Fitting a nanobody to a charged helix on a helix-turn-helix protein

A surface that mixes acidic and basic side chains poses an awkward chemical problem. Water already solvates these groups well, so a binder must replace the hydrogen bonds it displaces, and a charge that attracts one residue may repel its neighbor. Our target, a helix-turn-helix protein from Hyphomicrobiales, presents such a surface to a nanobody.

Target sequence: MVTARQIRAARAWLGWSQQDLADRSKVAKRTIAEFELGNRVPYDRTLRDLKEALEAAGIIFQFDGMSGTGISGPSEQLGRRLIEGTDGN

Starting nanobody: QVQLQESGGGLVQAGGSLRLSCAASERTFSDYAMGWFRQAPGREREFLAQISYSGRYTYYAESVKDRTTISRDNAKNTVYLEMNNLNADDTGIYFCAASPTYTGGREEYYEYWGQGTQVTVSS

The predicted pose of the binder on its target:
């Protein structure tokens, strides 16, 4: 399942705040914040809601077995530099 | 592993409507984005529609989006396809398929496929 690091990187790639992700996923912002801080792991259904909202925006999550290893996302518009997350692709 | 079975195919008159169902055999249905594809005789299989894990997001092939609806009922482990205003070009085998990702309509994203149900549109 998606990791906190992957969620944070995906939000950064898209330029989304935690509130933007909350609005899109219908997951409470506090839940997202606590997950990204490493304080709590949400239920699998909640992780799927976060995952699908980010995938609908064009994010692809990368795994090696059960380990999340990165993300890739949509290209930025021409005339503007990409705002890079952690994907390094 | 997900087993998928389509139903609701058959003979339909041109101008009519199609309503297909696809039942999944496993409780992990909500882990999958679901898609519908079709294949006309002698043609490559084409993507029609995809729906996300919760059903919140849908994506349609441009050629059919104005007359097609995908929906799902996770409590019943079932995905549906409705298509209106049918014509002869809609004849073919309709497949449901399951993907662990909601990132596109390309066949390589889909891990599990139903056997298909025949739809024949008569004039």
């Amino acid at each position: 399942m998606v990791t906190a690091r992957q969620i944070r990187a995906a939000r950064a790639w898209l330029g989304w705040s935690q509130q933007d992700l909350a609005d899109r996923s219908k997951v409470a912002k506090r839940t997202i914040a606590e997950f990204e801080l490493g304080n709590r792991v949400p239920y699998d259904r909640t992780l799927r809601d976060l995952k699908e909202a980010l995938e609908a925006a064009g994010i692809i999550f990368q795994f090696d077995g059960m380990s999340g290893t990165g993300i890739s996302g949509p290209s930025e518009q021409l005339g503007r530099r990409l705002i890079e997350g952690t994907d390094g692709n | 592993q997900v087993q998928l079975q389509e139903s609701g195919g058959g003979l339909v008159q041109a101008g009519g409507s199609l309503r297909l169902s696809c039942a999944a055999s496993e409780r992990t249905f909500s882990d999958y984005a679901m898609g519908w594809f079709r294949q006309a005789p002698g043609r490559e299989r084409e993507f029609l529609a995809q729906i996300s894990y919760s059903g919140r997001y849908t994506y349609y092939a441009e050629s059919v989006k104005d007359r097609t609806t995908i929906s799902r009922d996770n409590a019943k482990n079932t995905v549906y396809l409705e298509m209106n205003n049918l014509n002869a070009d809609d004849t073919g085998i309709y497949f449901c398929a399951a993907s662990p990702t909601y990132t596109g309509g390309r066949e390589e994203y889909y891990e599990y496929w139903g056997q298909g149900t025949q739809v024949t549109v008569s004039s």

All structures and binding effects here are computed predictions, and none is an experimental measurement. Numbering runs sequentially along each chain, without an antibody scheme. Mutations are always in the binder, and each mutant is built on and compared with the reference, the best design so far.

At the start, the binder's three variable loops meet a target helix bearing Arg48, Lys51, Glu52, Glu55 and Ala56. CDR1 reaches Arg48, CDR2 gathers around Glu52, and CDR3 lies by Glu55.

We begin with S30Q/Y102M. Binder Ser30 makes a backbone hydrogen bond to target Arg48, while binder Tyr102 makes one to target Glu55 and rests against Glu55 and Ala56. The affinity prediction points down, so the reference stays. Both backbone bonds survive, as they can when only side chains change, but binder Thr103 loses target Glu55 and Ile60. Disturbed CDR3 packing may be the cost.

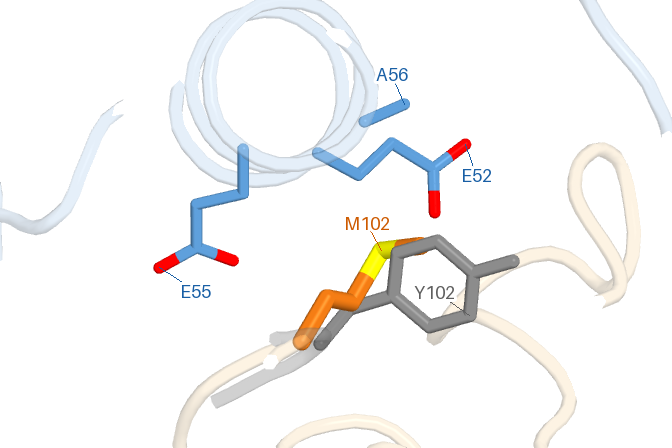
Y102M beside target Glu52, Glu55 and Ala56, with the old side chain gray, the new one orange and target residues blue. Dashes in these pictures mark polar contacts in a single prediction; the description keeps to bonds found in a majority of the models.

R56Y/Y57H alters CDR2. Binder Arg56 forms salt bridges with target Asp49 and Glu52; binder Tyr57 covers target Glu52, Ala53 and Ala56 and hydrogen-bonds to the Arg24 backbone. Placed in the reference, the pair shifts predicted binding unfavorably. Tyr56 only grazes the target, and His57 bonds to target Glu52 but leaves Ala53. Lost charge pairing and reduced cover could both contribute.

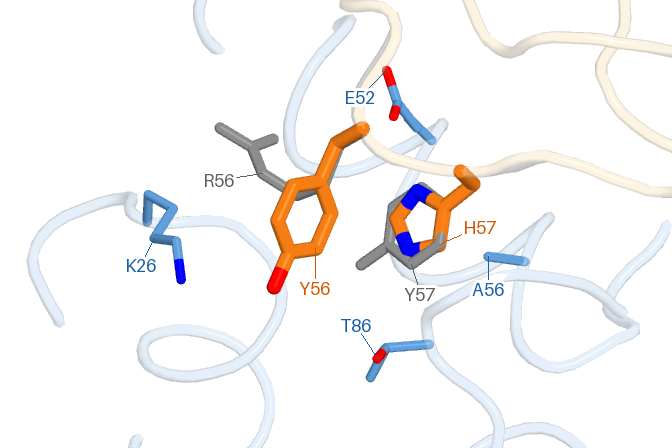
Y57H and R56Y near target Lys26, Glu52 and Ala56, with the old binder laid onto the new pose.

Y57V/T101Q replaces the same ring along with binder Thr101, which brushes target Lys51 and Glu55. This variant is predicted to bind far worse. The binder shifts, and although Gln101 bonds to the backbone of target Phe61, Val57 reaches only target Ala56. Valine is probably too short to cover the patch.

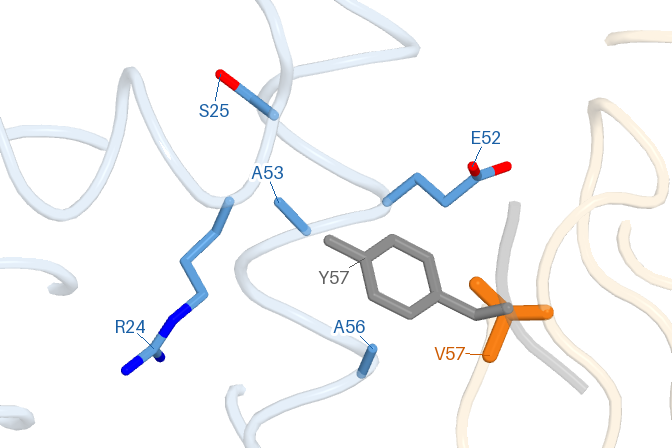
Y57V with target Arg24, Glu52, Ala53 and Ala56.

Next comes S30Y/S54Y, replacing serines that hydrogen-bond to target Arg48 and Glu52, respectively. The result is modelled as a much looser binder than the reference. Both tyrosines lean on target Arg48 in a shifted pose, and position 54 gives up Glu52. A ring may not fit where serine closely approaches the carboxylate.

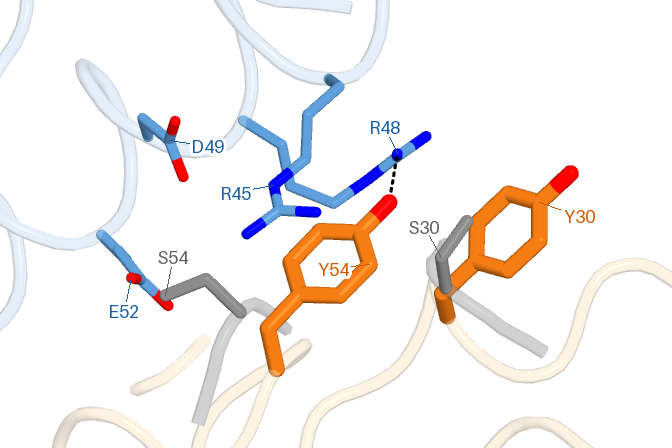
S54Y and S30Y with target Arg45, Arg48, Asp49 and Glu52.

S54G/Y57S changes two binder residues that meet target Glu52, one through hydrogen bonding and one through packing. Assessed against the target, it shows a large predicted loss in affinity. No reliable bound arrangement emerges, so blaming the missing hydroxyl or ring is only an inference from the old contacts.

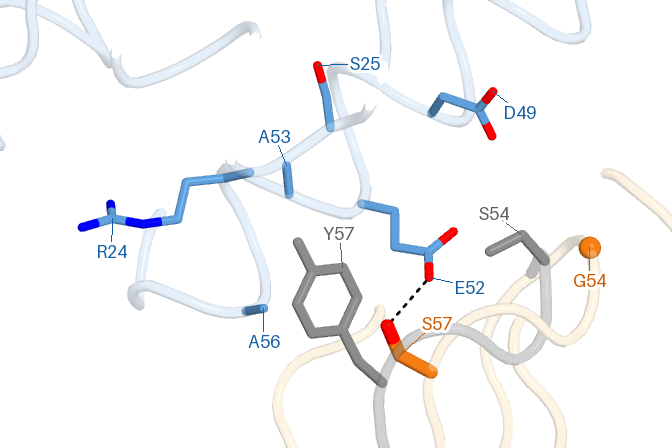
Y57S and S54G with target Arg24, Glu52, Ala53 and Ala56.

S54N/Y57V/T103K revisits those Glu52 partners and adds binder Thr103, which lies against target Glu55 and Ile60. Computed affinity falls sharply, and the binder cannot be placed with confidence. Losing the ring at 57 is again a suspect, but these mutations cannot be judged separately.

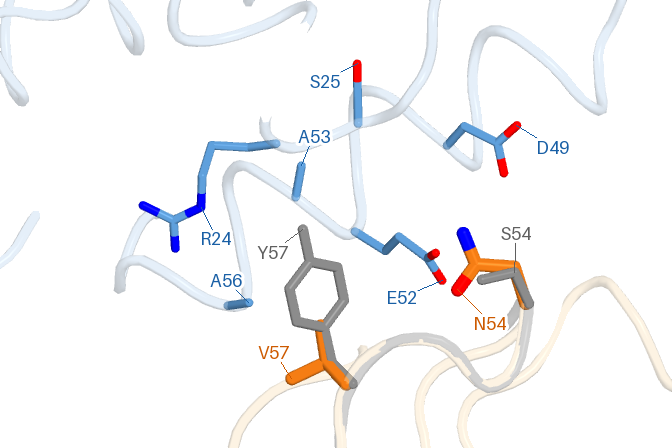
Y57V and S54N, laid onto the earlier design's pose, near target Glu52, Ala53 and Ala56.

Y57F/T58M/R106Q removes the hydroxyl that bonds to the target's Arg24 backbone and changes two residues with no steady target contact. In the reference, it shifts predicted binding favorably, and all three mutations are carried forward. Phe57 still covers target Glu52, Ala53 and Ala56, suggesting that the ring matters more than its hydroxyl: alanine methyl groups suit a nonpolar face. Met58 and Gln106 make no steady contact, though indirect contributions remain possible.

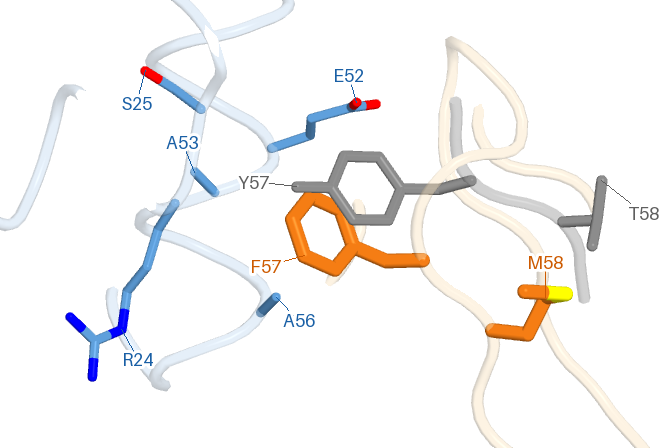
Y57F and T58M with target Arg24, Glu52, Ala53 and Ala56.

P100L/G104R/E107P alters CDR3. Of the old residues, only Pro100 steadily engages the target, through a backbone hydrogen bond to Lys51. The variant is expected to bind worse. Leu100 keeps that bond, but Arg104 sits near the like charge of target Arg81, and binder Tyr53 loses its packing against target Lys51. Repulsion is one possible cause; removing one proline and adding another may also reshape the loop.

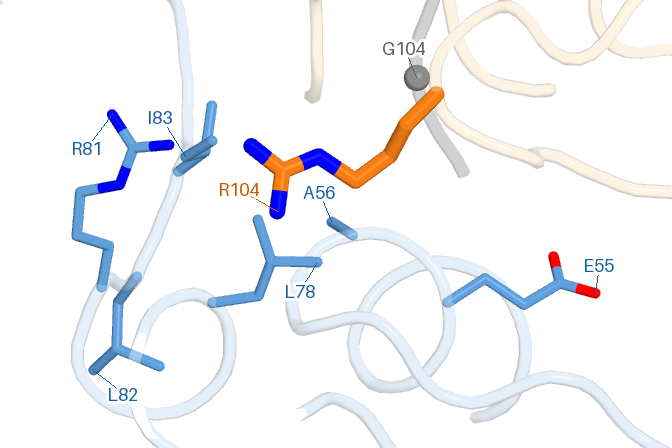
G104R with target Glu55, Ala56, Arg81 and Ile83.

Y53L replaces a tyrosine that lies across target Arg48, Lys51, Glu52 and Glu55 and hydrogen-bonds to all but Arg48. The resulting binder is predicted to be far looser than the reference, with no dependable pose. This single mutation isolates Tyr53, and suggests that hydrophobic bulk cannot replace a flat ring with a polar tip.

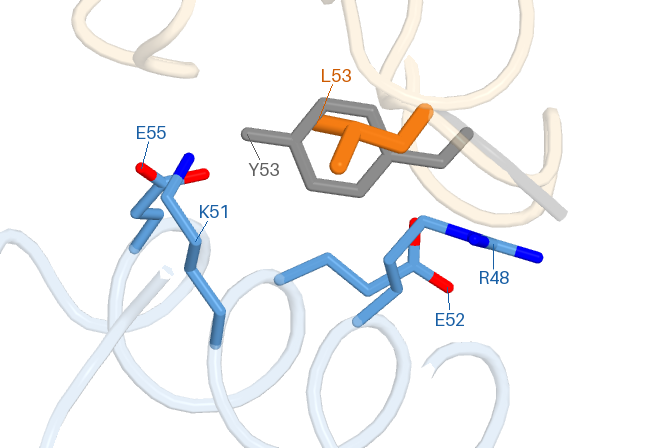
Y53L with target Arg48, Lys51, Glu52 and Glu55.

In S30K/S52N/P100D, binder Ser30 now only skims target Arg48, while binder Ser52 and Pro100 hydrogen-bond to target Glu52 and Lys51, respectively. The prediction is a large loss in affinity. Without a trustworthy pose, we can only suspect crowding at Glu52 or repulsion between the new lysine and Arg48.

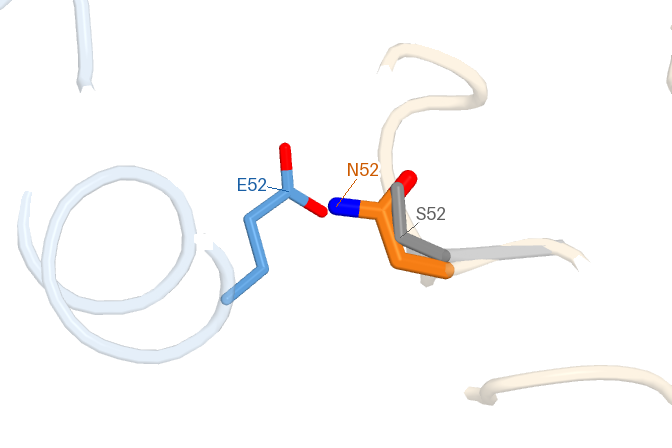
S52N, laid onto the earlier design's pose, beside target Glu52.

Y53D puts a carboxylate in place of the ring spanning target Arg48, Lys51, Glu52 and Glu55. Predicted affinity drops steeply, and no convincing complex forms. Aspartate could in principle pair with the basic residues, but it would also face the glutamates. Together with the leucine result, this points to a need for tyrosine's shape and hydrogen bonding.

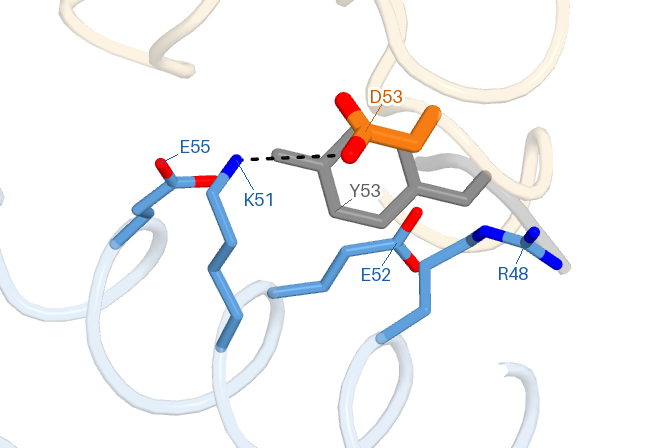
Y53D with target Arg48, Lys51, Glu52 and Glu55.

F57Y/T103V/Q106R restores two starting residues and swaps threonine's hydroxyl for a methyl. Binder Phe57 covers the target's alanine patch, binder Thr103 meets target Glu55 and Ile60, and binder Gln106 has no steady partner. These changes shift modelled binding unfavorably. Tyr57 regains its bond to target Arg24, while Val103 and Arg106 merely graze target Ile60. Recovering a hydrogen bond does not guarantee a net gain.

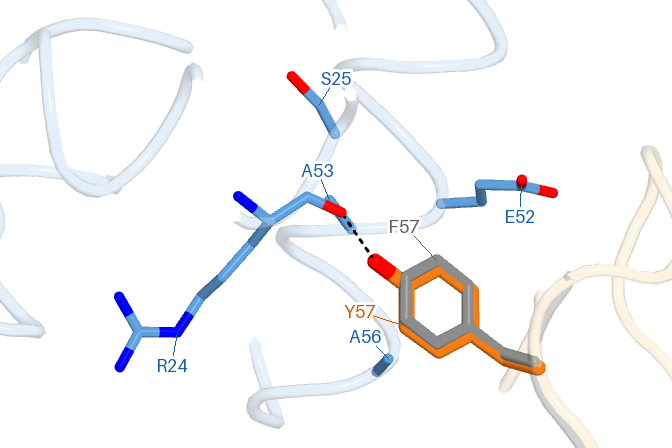
F57Y with target Arg24, Glu52, Ala53 and Ala56.

G104R/Y110F changes two CDR3 residues that lack steady target contacts. The variant is predicted to bind better and becomes the reference. Arg104 rests on target Ala56 and forms a salt bridge with Asp87, while Phe110 has no steady partner. Binder Phe47, Phe57 and Met58 also gain contacts with the target's tail, at Ile83, Asn89 and Gly88 respectively, although binder Thr103 loses target Glu55. Engaging the tail plausibly helps. The same arginine faced a positive charge in P100L/G104R/E107P, so its value seems to depend on the accompanying mutations.

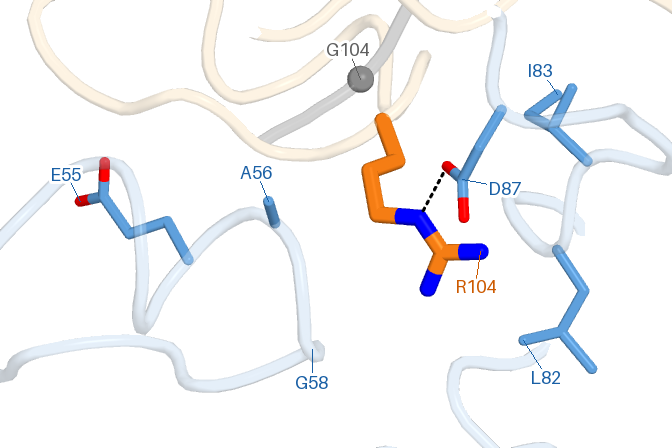
G104R with target Glu55, Ala56, Ile83 and Asp87.

Now consider D31W/Y59Q. Binder Asp31 forms a salt bridge with target Arg48, and binder Tyr59 lies along the target's tail, bonding to the backbone of Ile83 and Gly85. The mutant is computed to bind more loosely than the reference. In a shifted pose, Trp31 touches target Met1, Asp44 and Arg48, while Gln59 holds nothing steadily. The new packing apparently cannot repay the lost salt bridge and tail contacts.

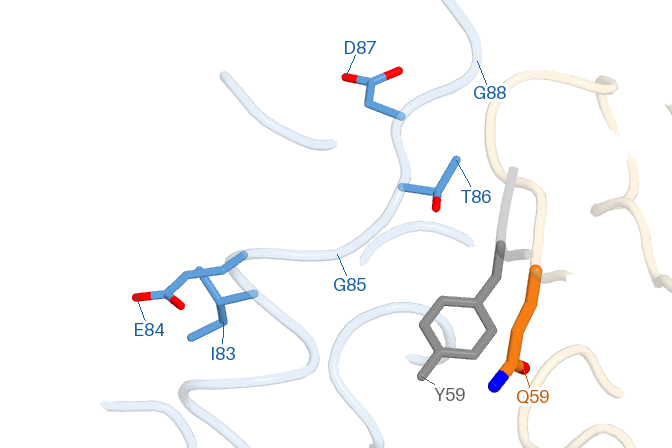
Y59Q with target residues Ile83 through Gly88.

T103S removes a methyl group from a residue that now only brushes target Ile60. The prediction is a gain in affinity, and Ser103 joins the reference. Serine touches Ile60 just as lightly. Binder Ser30 regains its backbone bond to target Arg48, while some contacts with the target's tail and Glu55 disappear. These contacts do not clearly explain the gain.

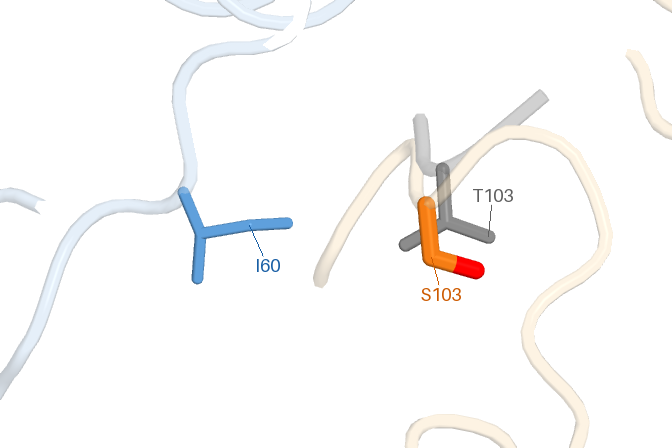
T103S beside target Ile60.

S30R/S54R replaces the serines bonded to target Arg48 and Glu52. The affinity prediction points strongly down. The pose moves, and although Arg54 forms a salt bridge with target Asp49, it loses the side-chain hydrogen bond to Glu52 and approaches target Arg45. Binder Arg30 likewise sits near target Arg48. Repulsion probably adds to the cost of losing serine's fit.

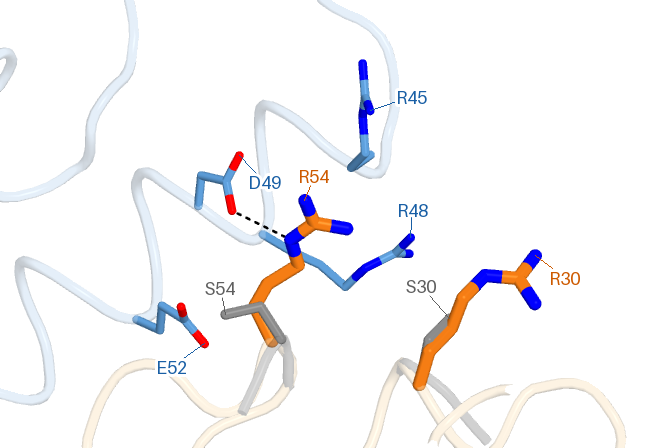
S54R and S30R with target Arg45, Arg48, Asp49 and Glu52.

R56E reverses the charge of a residue that, in this reference, bonds to the target's Arg24 backbone and leans on Lys26. It shifts predicted binding very unfavorably. Glu56 pairs with target Lys26 but lies near target Glu52, and the binder moves, losing contacts with target Arg48 and Lys51. The acidic neighborhood seems to outweigh the new salt bridge.

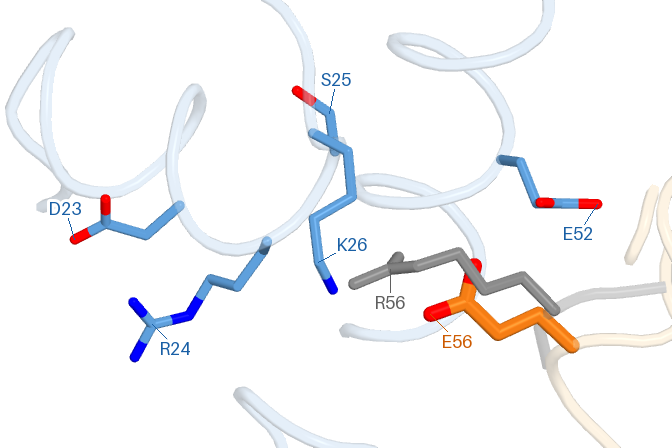
R56E with target Asp23, Arg24, Lys26 and Glu52.

Y102D/R104A replaces two residues that rest on target Ala56, with binder Tyr102 also engaging target Glu55. The variant is predicted to bind far worse, and its pose is uncertain. Uncovering Ala56 and bringing an acid toward Glu55 are both plausible causes.

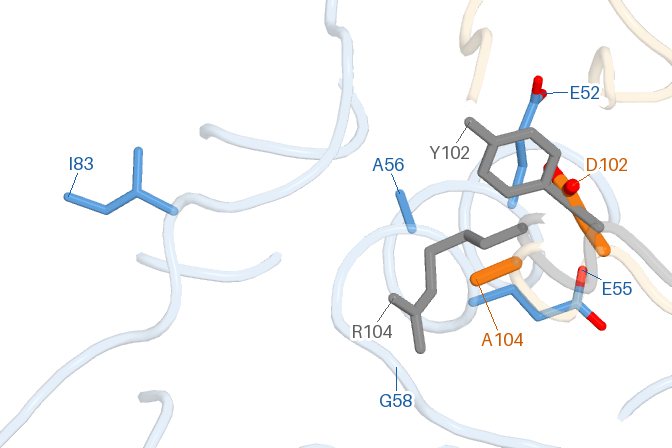
Y102D and R104A with target Glu52, Glu55, Ala56 and Ile83.

The best design overall carries Y57F/T58M/T103S/G104R/R106Q/Y110F. It is predicted to bind far better than the starting nanobody, with a confidently modelled interface.

Final sequence: QVQLQESGGGLVQAGGSLRLSCAASERTFSDYAMGWFRQAPGREREFLAQISYSGRFMYYAESVKDRTTISRDNAKNTVYLEMNNLNADDTGIYFCAASPTYSRGQEEYFEYWGQGTQVTVSS

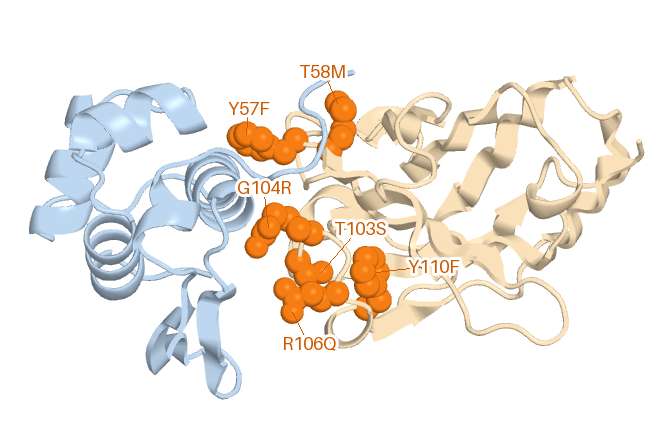
The whole final complex, with the target pale blue, the binder pale orange and side chains that differ from the start as orange spheres.

The predictions favor a binder anchored on the target helix from Arg48 to Ala56. Binder Tyr53 has the clearest support, combining a broad ring with hydrogen bonding. Binder position 56 favors arginine over glutamate. Evidence from combined mutations also supports small hydroxyl side chains at binder 52 and 54 beside target Glu52, Asp31 opposite target Arg48, and aromatic cover of the target's alanine patch by Phe57 and Tyr102. The backbones of binder residues 30, 100 and 102 supply further hydrogen bonds.

Around this core, the predictions favor serine over threonine at binder 103 and, less certainly, Arg104 against target Ala56, with binder Met58 and Tyr59 along the target's tail. They disfavor designs that trade the rings at 53, 57 or 102 for nonaromatic side chains, enlarge the serines at 30, 52 or 54, or place a charge beside a like charge on the target, even when a salt bridge is also within reach.